# Designing a minibinder against a RibD domain-containing protein

An exposed strand offers backbone groups that need hydrogen-bond partners, while the side chains around it may be greasy, polar or charged. A binder has to suit all of them at once. That was the problem at this site, a patch of strands, helices and loops on a riboflavin biosynthesis protein RibD domain-containing protein from Actinomycetota.

Target sequence: MDAVDAPITLDRALTTTWGQGIGAEIMGRGKFGPQEGEWPDDGWRGWWGEEPPFRTPVVVLTHYAREPLHFDNGTSFHFMDATPKEALARAQELADGKDVRIGGGPSTIRQFLAADLVDFMHLVTVPITLGTGVLLWEGLDGIQDRFTVESTASASGLTHQFWNRATND

Starting binder, 63 residues: MTYEEIVSIALRLLKKRMPYDPIDREKVEEILANGAESLANAFGFRDEDGRLTLPQVIIRPRR

Predicted complex (target, then binder):
């Protein structure tokens, strides 16, 4: 591969591993489904039909208990009323030595960042300006000091930031 | 950007993404030849400049 279109190749190199090494996920209830409060009897099973893309155990943060869901493709959903640390402990058991991904939404990611539990972030910024939307760092003043950040731009117009937990006190 | 620059950048950054795996030049070249772009399961945020940002957020095993 001697002559390669740099925009495609760099983005490929940096995002091919996006889902690799993930043994479990944590998500907020809002990412799992649209309803609030007690679970209805109608059996909402997530947005993804019978082949959810996770293929790992997934912890769903909610105040309302529910029996786990299991899918043939290896995805399972486990519902917990838990602090970030409690949810992480459960997710790490399920991950069996692999990484835990925080799948969102934005409120859930902020909770784990605020609890200082996150080790790594890969942020991909698209050259599209939004007039509204959830600000990434809302309520997280000083977050940049807890990470070392490396940034590179691809010719496609994407910017990739790799945030790693700072090791110095 | 040249092929060598891409390999150099990817090697540096992927070692940080997967710090417990043996990432070397051969692995990076395998990814470039056989890999595919993926942003699966990403959820979008707005950065400080108002631009769409897609995060991958990872907590590593404790050792």
């Amino acid at each position: 591969m001697d002559a390669v279109d740099a925009p495609i190749t760099l983005d490929r190199a940096l995002t091919t591993t996006w889902g690799q090494g993930i043994g479990a996920e944590i998500m907020g209830r809002g990412k799992f489904g649209p309803q609030e409060g007690e679970w209805p009897d109608d059996g909402w099973r997530g947005w993804w039909g019978e082949e959810p893309p996770f293929r790992t155990p997934v912890v769903v943060l909610t105040h309302y208990a529910r029996e786990p869901l299991h899918f043939d493709n290896g995805t399972s959903f486990h519902f917990m009323d838990a602090t970030p640390k409690e949810a992480l402990a459960r997710a790490q058991e399920l991950a069996d030595g692999k990484d835990v991904r925080i799948g969102g939404g934005p409120s859930t990611i902020r909770q784990f960042l605020a609890a200082d539990l996150v080790d790594f972030m890969h942020l991909v910024t698209v050259p599209i300006t939004l007039g509204t939307g959830v600000l990434l760092w809302e309520g997280l003043d000083g977050i940049q000091d807890r990470f070392t950040v490396e940034s590179t731009a691809s010719a496609s117009g994407l910017t990739h930031q790799f945030w790693n937990r700072a090791t110095n006190d | 950007m040249t092929y060598e620059e891409i390999v150099s950048i990817a090697l540096r950054l992927l070692k940080k993404r997967m710090p417990y795996d043996p990432i070397d030049r051969e692995k990076v070249e395998e990814i470039l030849a056989n890999g595919a772009e993926s942003l699966a399961n990403a959820f979008g945020f707005r950065d400080e400049d108002g631009r769409l940002t897609l995060p991958q957020v990872i907590i590593r095993p404790r050792r």

The starting binder set two helices against the target, followed by a long loop and two strands that paired with the target's backbone. All structures and effects described here came from computation, not from experiment. Each trial made one or more swaps in the best design so far, called the parent, and was compared with it. Residues belong to the binder unless identified as the target's.

## Trial 1: Leu13→Gln

This swap in the first helix was expected to help. Leucine had rested against target Leu14, Glu150 and Phe162. Glutamine gave up the first of these, kept the aromatic contact and hydrogen-bonded to the glutamate. An amide probably suited the neighboring carboxylate better than a hydrocarbon did. Although Arg17 lost its salt bridge to target Asp99, Gln13 was carried forward.

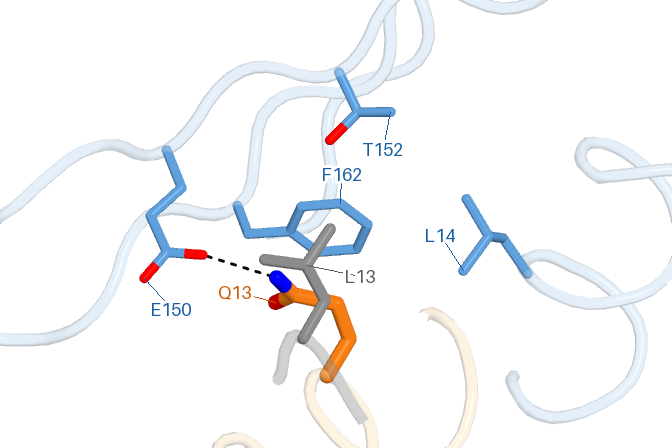
Leu13→Gln, with the old side chain in gray, the new one in orange, and target Leu14, Glu150, Thr152 and Phe162 in blue. Throughout, dashed lines are the polar contacts of just the one model drawn; the text counts only contacts that most of the models share.

## Trial 2: Ala36→Leu, Arg51→Glu and Arg60→Tyr

The variant scored far below the parent. Arg51 in the second strand had touched target Thr125, and Arg60 in the tail had lain against target Asp119. The new complex could not be modelled reliably, so the contacts offered no explanation.

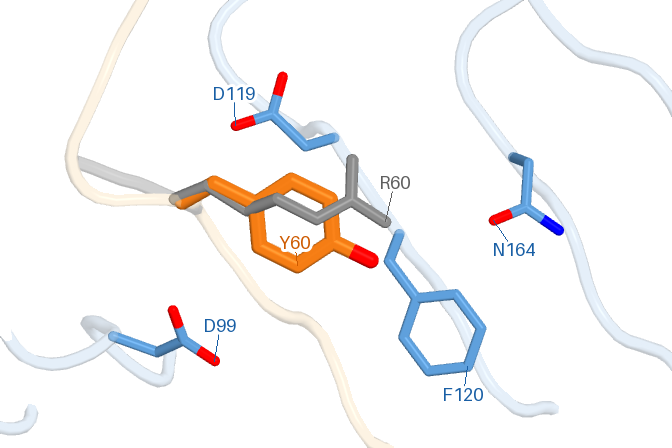
Arg60→Tyr beside target Asp99, Asp119, Phe120 and Asn164.

## Trial 3: Glu37→His, Arg46→Ile and Pro61→His

Together these swaps were computed to be neutral, and none was kept. In the first strand, Ile46 lost arginine's hydrogen bond to the backbone of target Leu130 but still paired with target Val134. In the loops, His37 met target Arg12 and His61 hydrogen-bonded to target Asp99. Gains and losses may have cancelled.

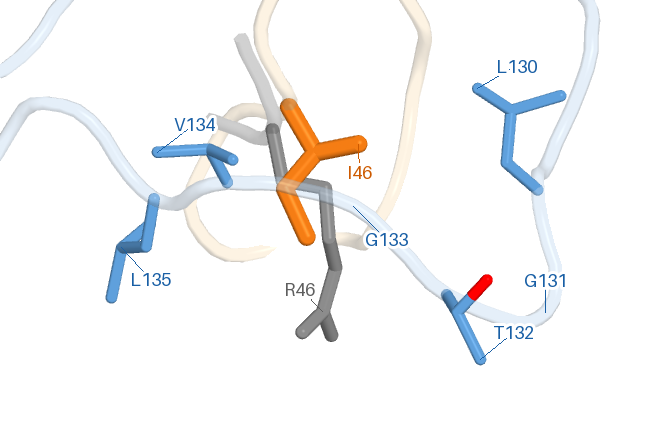
Arg46→Ile along the target loop from Leu130 to Leu135.

## Trial 4: Arg17→Thr

Threonine at this first-helix position was expected to hurt badly. Arginine had hydrogen-bonded to the backbone of target Thr17, Trp18 and Gln20 and leaned on target Phe120. Threonine merely touched target Trp18, the binder shifted, and contacts near its N-terminus were lost. The short side chain probably could not replace arginine's reach and multiple hydrogen-bond donors.

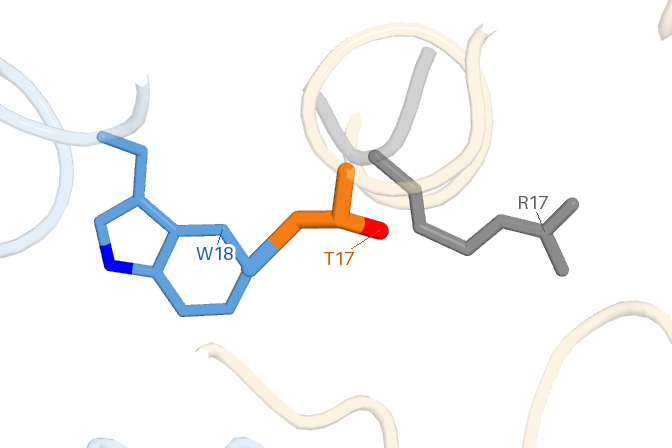
Arg17→Thr near target Trp18, with the old binder superimposed on the new pose.

## Trial 5: Asp47→Asn, Leu54→Tyr and Gln56→Ala

These strand swaps scored above the parent and were all adopted. Tyr54 and Ala56 preserved the backbone pairing with target Val124 and His122, respectively, although alanine lost a side-chain hydrogen bond to target Trp18. Residue 47 stayed at the fringe of the interface. Nearby, Arg51 and Thr53 gained packing against target Ile128 and Thr125, but no single swap clearly explained the gain.

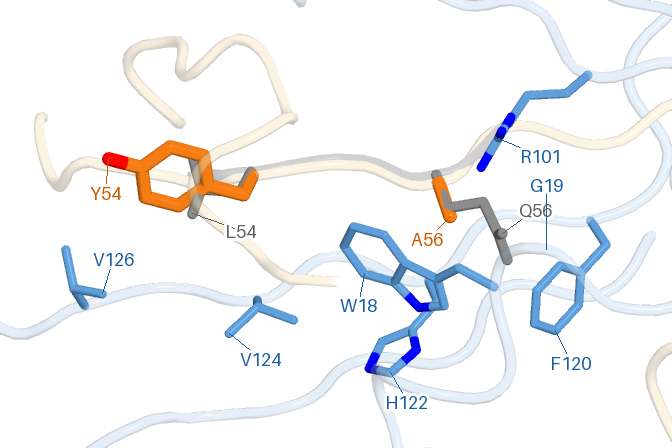
Gln56→Ala and Leu54→Tyr with target Trp18, His122, Val124 and Val126.

## Trial 6: Glu37→Asp, Ser38→Gln and Pro61→Val

With these loop swaps, the design was expected to be a stronger binder, and it became the parent. Asp37 traded contact with target Thr16 for packing on target Arg12 and a hydrogen bond to target Thr15. Gln38 reached target Trp18, whereas serine had lacked a steady partner. Val61 made a backbone hydrogen bond to target Asp99, perhaps using the NH that proline lacks. His61 had also made such a bond in a neutral trial, so the bond alone need not explain the gain.

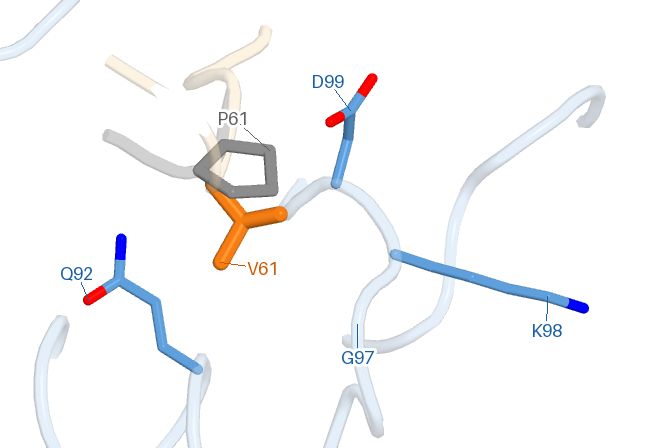
Pro61→Val beside target Gln92, Gly97, Lys98 and Asp99.

## Trial 7: Tyr3→Leu, Gly35→Leu and Arg46→Met

The combination was computed to be highly unfavorable. In the parent, Tyr3 of the first helix lay on target Ile8, loop residue Gly35 grazed target Thr16, and Arg46 hydrogen-bonded to the backbone of target Leu130. Without a dependable structure for the variant, the cause remained open.

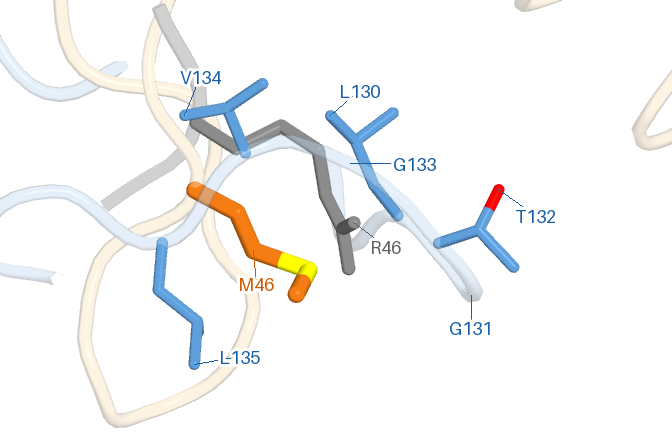
Arg46→Met against target residues Leu130 through Leu135.

## Trial 8: Gln13→Asp, Asn47→Gln and Arg60→Glu

A much weaker binder was expected from these swaps, and its placement was uncertain. Asn47 had been peripheral, but Gln13 had bonded to target Glu150 and Arg60 had contacted target Asp99 and Asp119. Repulsion between the new carboxylates and these acidic residues was a plausible, unconfirmed cause.

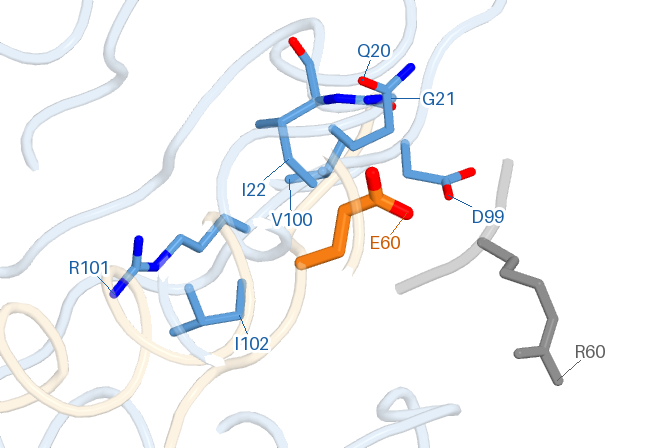
Arg60→Glu, with the variant overlaid on the earlier pose, near target Gln20, Ile22, Asp99 and Arg101.

## Trial 9: Ile59→Val

Trimming this second-strand residue scored about level with the parent, which was retained. Valine kept the backbone pairing with target Val100 and the packing on target Leu88 and Ile102, but no longer reached target Phe112 or Leu117. Those last contacts apparently added little.

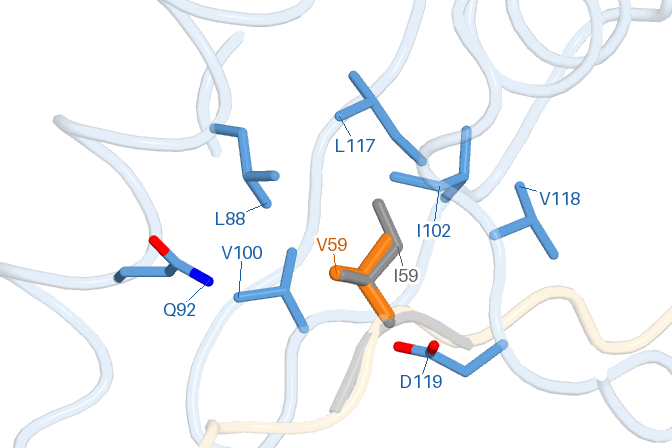
Ile59→Val among target Leu88, Val100, Ile102 and Leu117.

## Trial 10: Ile9→Arg, Lys27→Arg and Phe45→Gln

This set was expected to hurt greatly. Ile9 in the first helix had covered target Leu10, Phe45 in the first strand had met target Leu136, and Lys27 had hardly engaged the target. Polar replacements may have suited those leucines poorly, but no trustworthy pose emerged to show it.

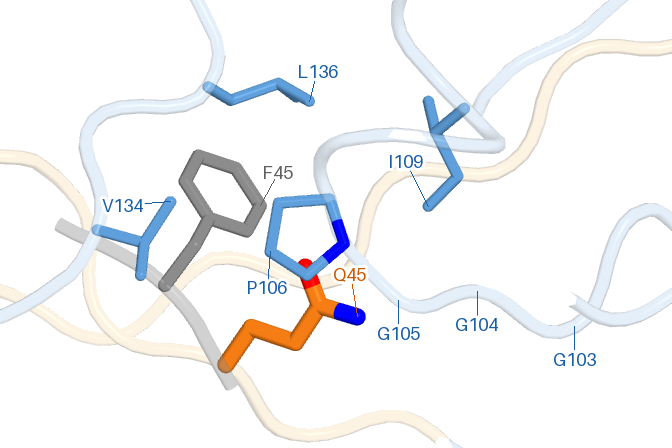
Phe45→Gln, with the variant overlaid on the earlier pose, near target Pro106, Ile109, Val134 and Leu136.

## Trial 11: Arg12→Lys, Arg17→Ala and Arg62→Phe

The result scored below the parent. Lys12 kept the first helix's salt bridge to target Glu150, and Phe62 in the tail gained contacts with target Asp119 and Phe120. Ala17, however, lost the hydrogen bonds to the backbone of target Thr17 and Gln20, and the binder moved. The resemblance to Arg17→Thr made position 17 the likeliest cause.

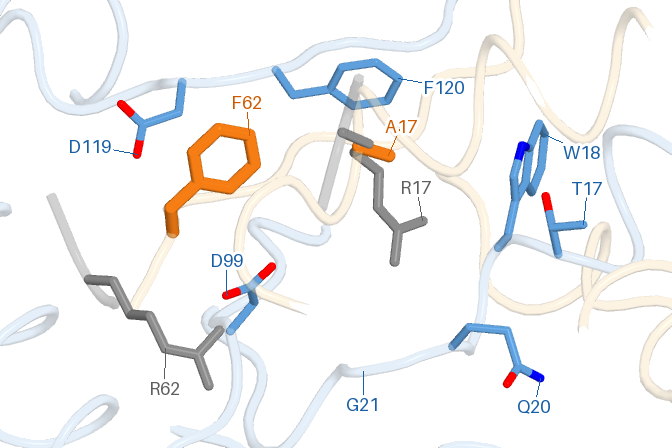
Arg17→Ala and Arg62→Phe with target Thr17, Gln20, Asp119 and Phe120.

## Trial 12: Lys27→Ala

Alanine here was expected neither to help nor to hurt, and it was not adopted. Lysine in the second helix had only brushed target Gln20, and alanine made no lasting contact, so there was probably little to lose.

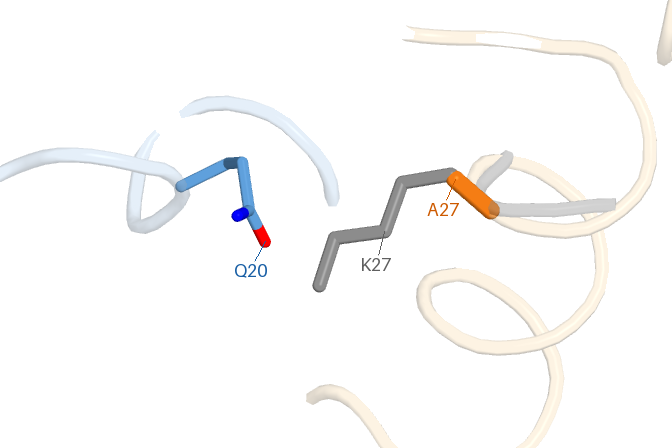
Lys27→Ala near target Gln20.

## Trial 13: Arg46→Tyr, Glu48→Arg and Ile58→Leu

These swaps were computed to be strongly unfavorable. Tyr46 lost hydrogen bonds to the backbone of target Leu130 and Leu136. Between the strands, Arg48 left target Trp137 for a salt bridge with target Asp141. Leu58 kept its strand pairing but lost contact with target Asp99. Ile46 had shed the same hydrogen bonds in a neutral trial, so the contacts did not readily explain so large a drop.

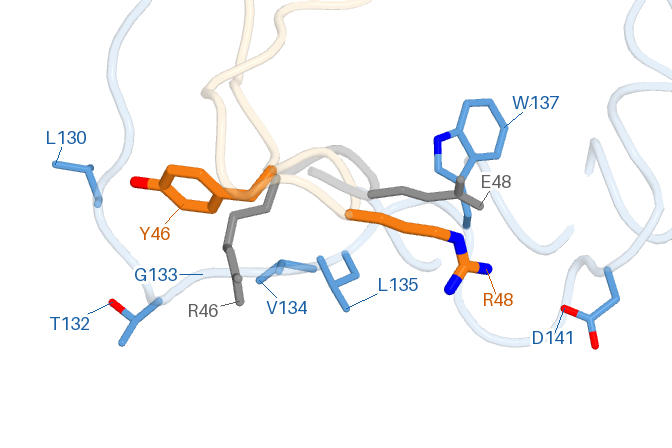
Arg46→Tyr and Glu48→Arg with target Leu130, Val134, Trp137 and Asp141.

## Trial 14: Arg12→Gln

The variant scored about the same as the parent, so Arg12 stayed. Glutamine gave up the salt bridge to target Glu150 and found no steady partner. Gln13 and Lys16 also engaged that glutamate, which may have made the bridge dispensable.

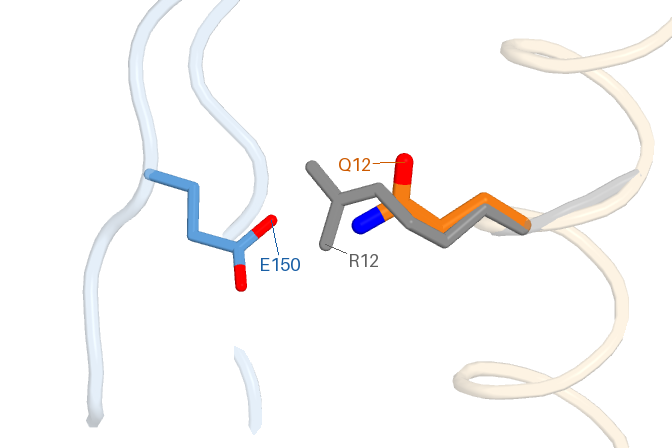
Arg12→Gln near target Glu150.

## Trial 15: Ile31→Val, Ala36→Arg and Ile58→His

The computed effect was neutral, and the parent stood. Val31 preserved the second helix's contacts with target Thr16, Thr17 and Gln20. Arg36 brought a like charge near target Arg55, while His58 kept its backbone pairing and exchanged target Asp99 for target Trp18 and Arg101. The new packing may have offset the repulsion.

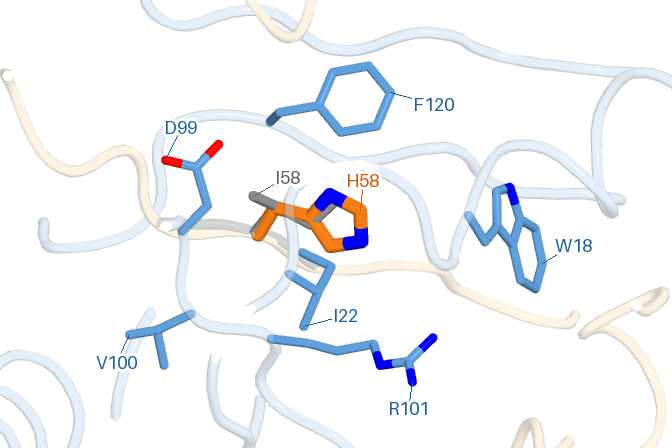
Ile58→His among target Trp18, Ile22, Asp99, Arg101 and Phe120.

## Trial 16: Gln13→Asn, Leu32→Ile and Gln38→Met

This design was expected to be a weaker binder. Ile32 in the second helix still touched target Ile8 and Ala13, and Met38 still lay on target Trp18. Asn13, one methylene shorter than glutamine, lost the hydrogen bond to target Glu150. That suggested reach mattered, though the swap was not tested alone.

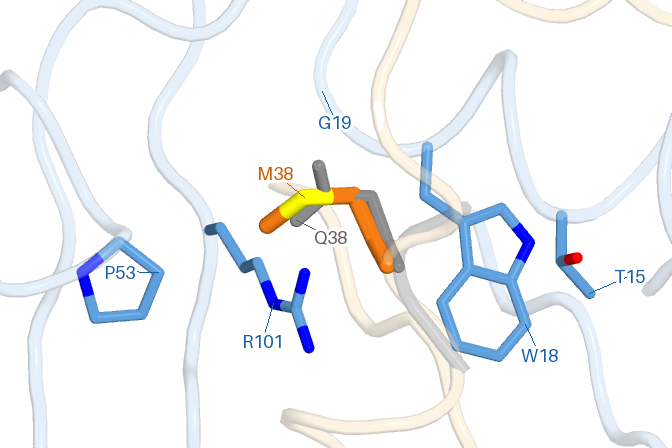
Gln38→Met beside target Thr15, Trp18 and Gly19.

## Trial 17: Lys16→Ser, Arg17→Leu and Ile58→Gln

Together the swaps scored far below the parent. In the first helix, Ser16 lost the salt bridge to target Glu150, and Leu17 lost arginine's hydrogen bonds to the target backbone. The pose changed and the second strand slipped, pairing Gln58 with target His122 instead of target Asp119 and Phe120. Removing Arg17 probably contributed again.

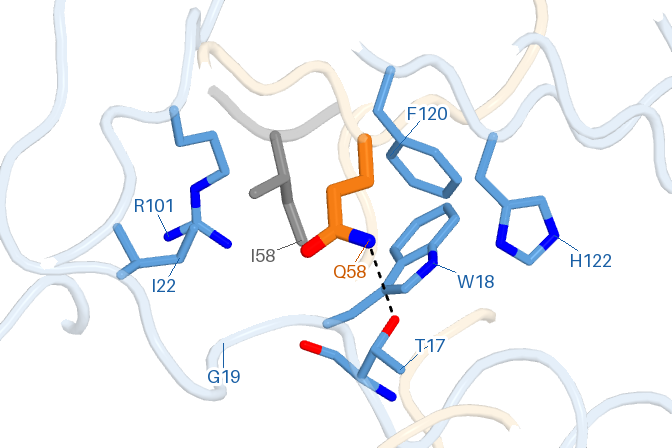
Ile58→Gln near target Trp18, Phe120 and His122, with the old binder superimposed on the new pose.

## Trial 18: Thr53→Tyr

This second-strand swap was expected to hurt. Threonine had touched target Leu123 and hydrogen-bonded to target Thr125. Tyrosine lay against target Thr125 and Leu136 without that bond, and Asp37 lost its contacts too. The ring probably carried the hydroxyl too far out to do threonine's job.

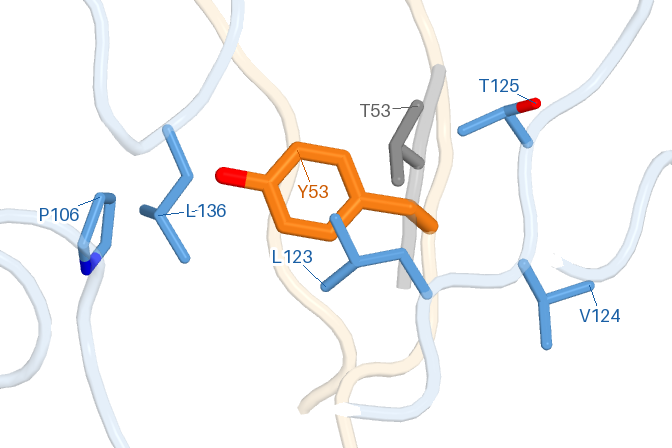
Thr53→Tyr among target Leu123, Thr125 and Leu136.

## Trial 19: Ala36→Glu, Leu39→Met and Phe43→Ile

These swaps in the long loop were computed to be favorable and were kept. Where alanine had only skimmed target Thr16, Glu36 formed a salt bridge with target Arg55. Met39 retained target Thr15 and Trp18 and also reached target Val124. Ile43 stayed on target Gly105 while exchanging target Pro106 for Lys31. Charge pairing and methionine's flexible reach may both have contributed.

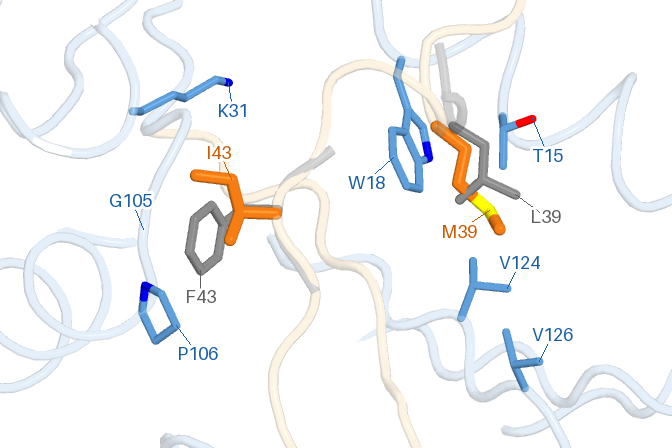
Leu39→Met and Phe43→Ile with target Thr15, Trp18, Lys31, Gly105, Pro106 and Val124.

## The resulting design

The best design came from trial 19 and also carried the swaps of trials 1, 5 and 6. It scored far above the start, with a confidently predicted interface.

Final sequence: MTYEEIVSIALRQLKKRMPYDPIDREKVEEILANGEDQMANAIGFRNEDGRLTYPAVIIRVRR

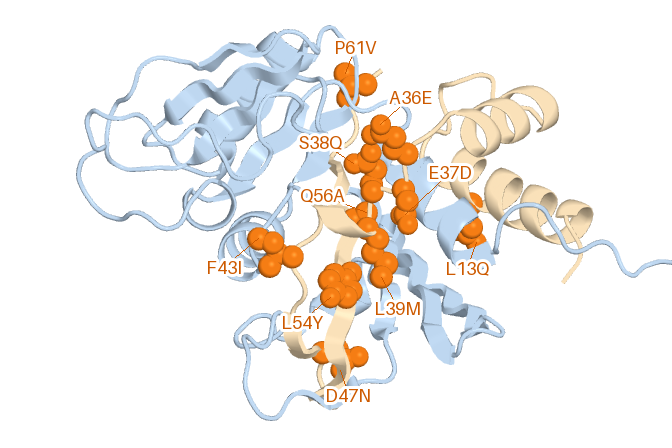
The whole final complex, with the target in pale blue, the binder in pale orange and side chains that differ from the start as orange spheres.

## What this target wants from a binder

The predictions favored an extended strand, binder residues 50 to 59, paired with the target's backbone. Val57 and Ile59 supplied hydrophobic packing, with valine also tolerated at 59. At 53, a small hydrogen-bonding threonine was preferred to bulky tyrosine.

The clearest side-chain preferences lay in the first helix: arginine at 17 to reach the backbone of target Thr17 and Gln20, and glutamine at 13 to meet target Glu150. Positions 12 and 27 were more forgiving. Evidence from grouped swaps also favored an acid at 36 facing target Arg55, polar Asp37 and Gln38, nonpolar Met39, Ile43 and Val61, and the combination of Asn47, Tyr54 and Ala56.

The predictions argued most consistently against replacing Arg17. More tentatively, they disfavored shortening Gln13, placing acids at 13 and 60 beside the target's carboxylates, and making Ile9 and Phe45 polar.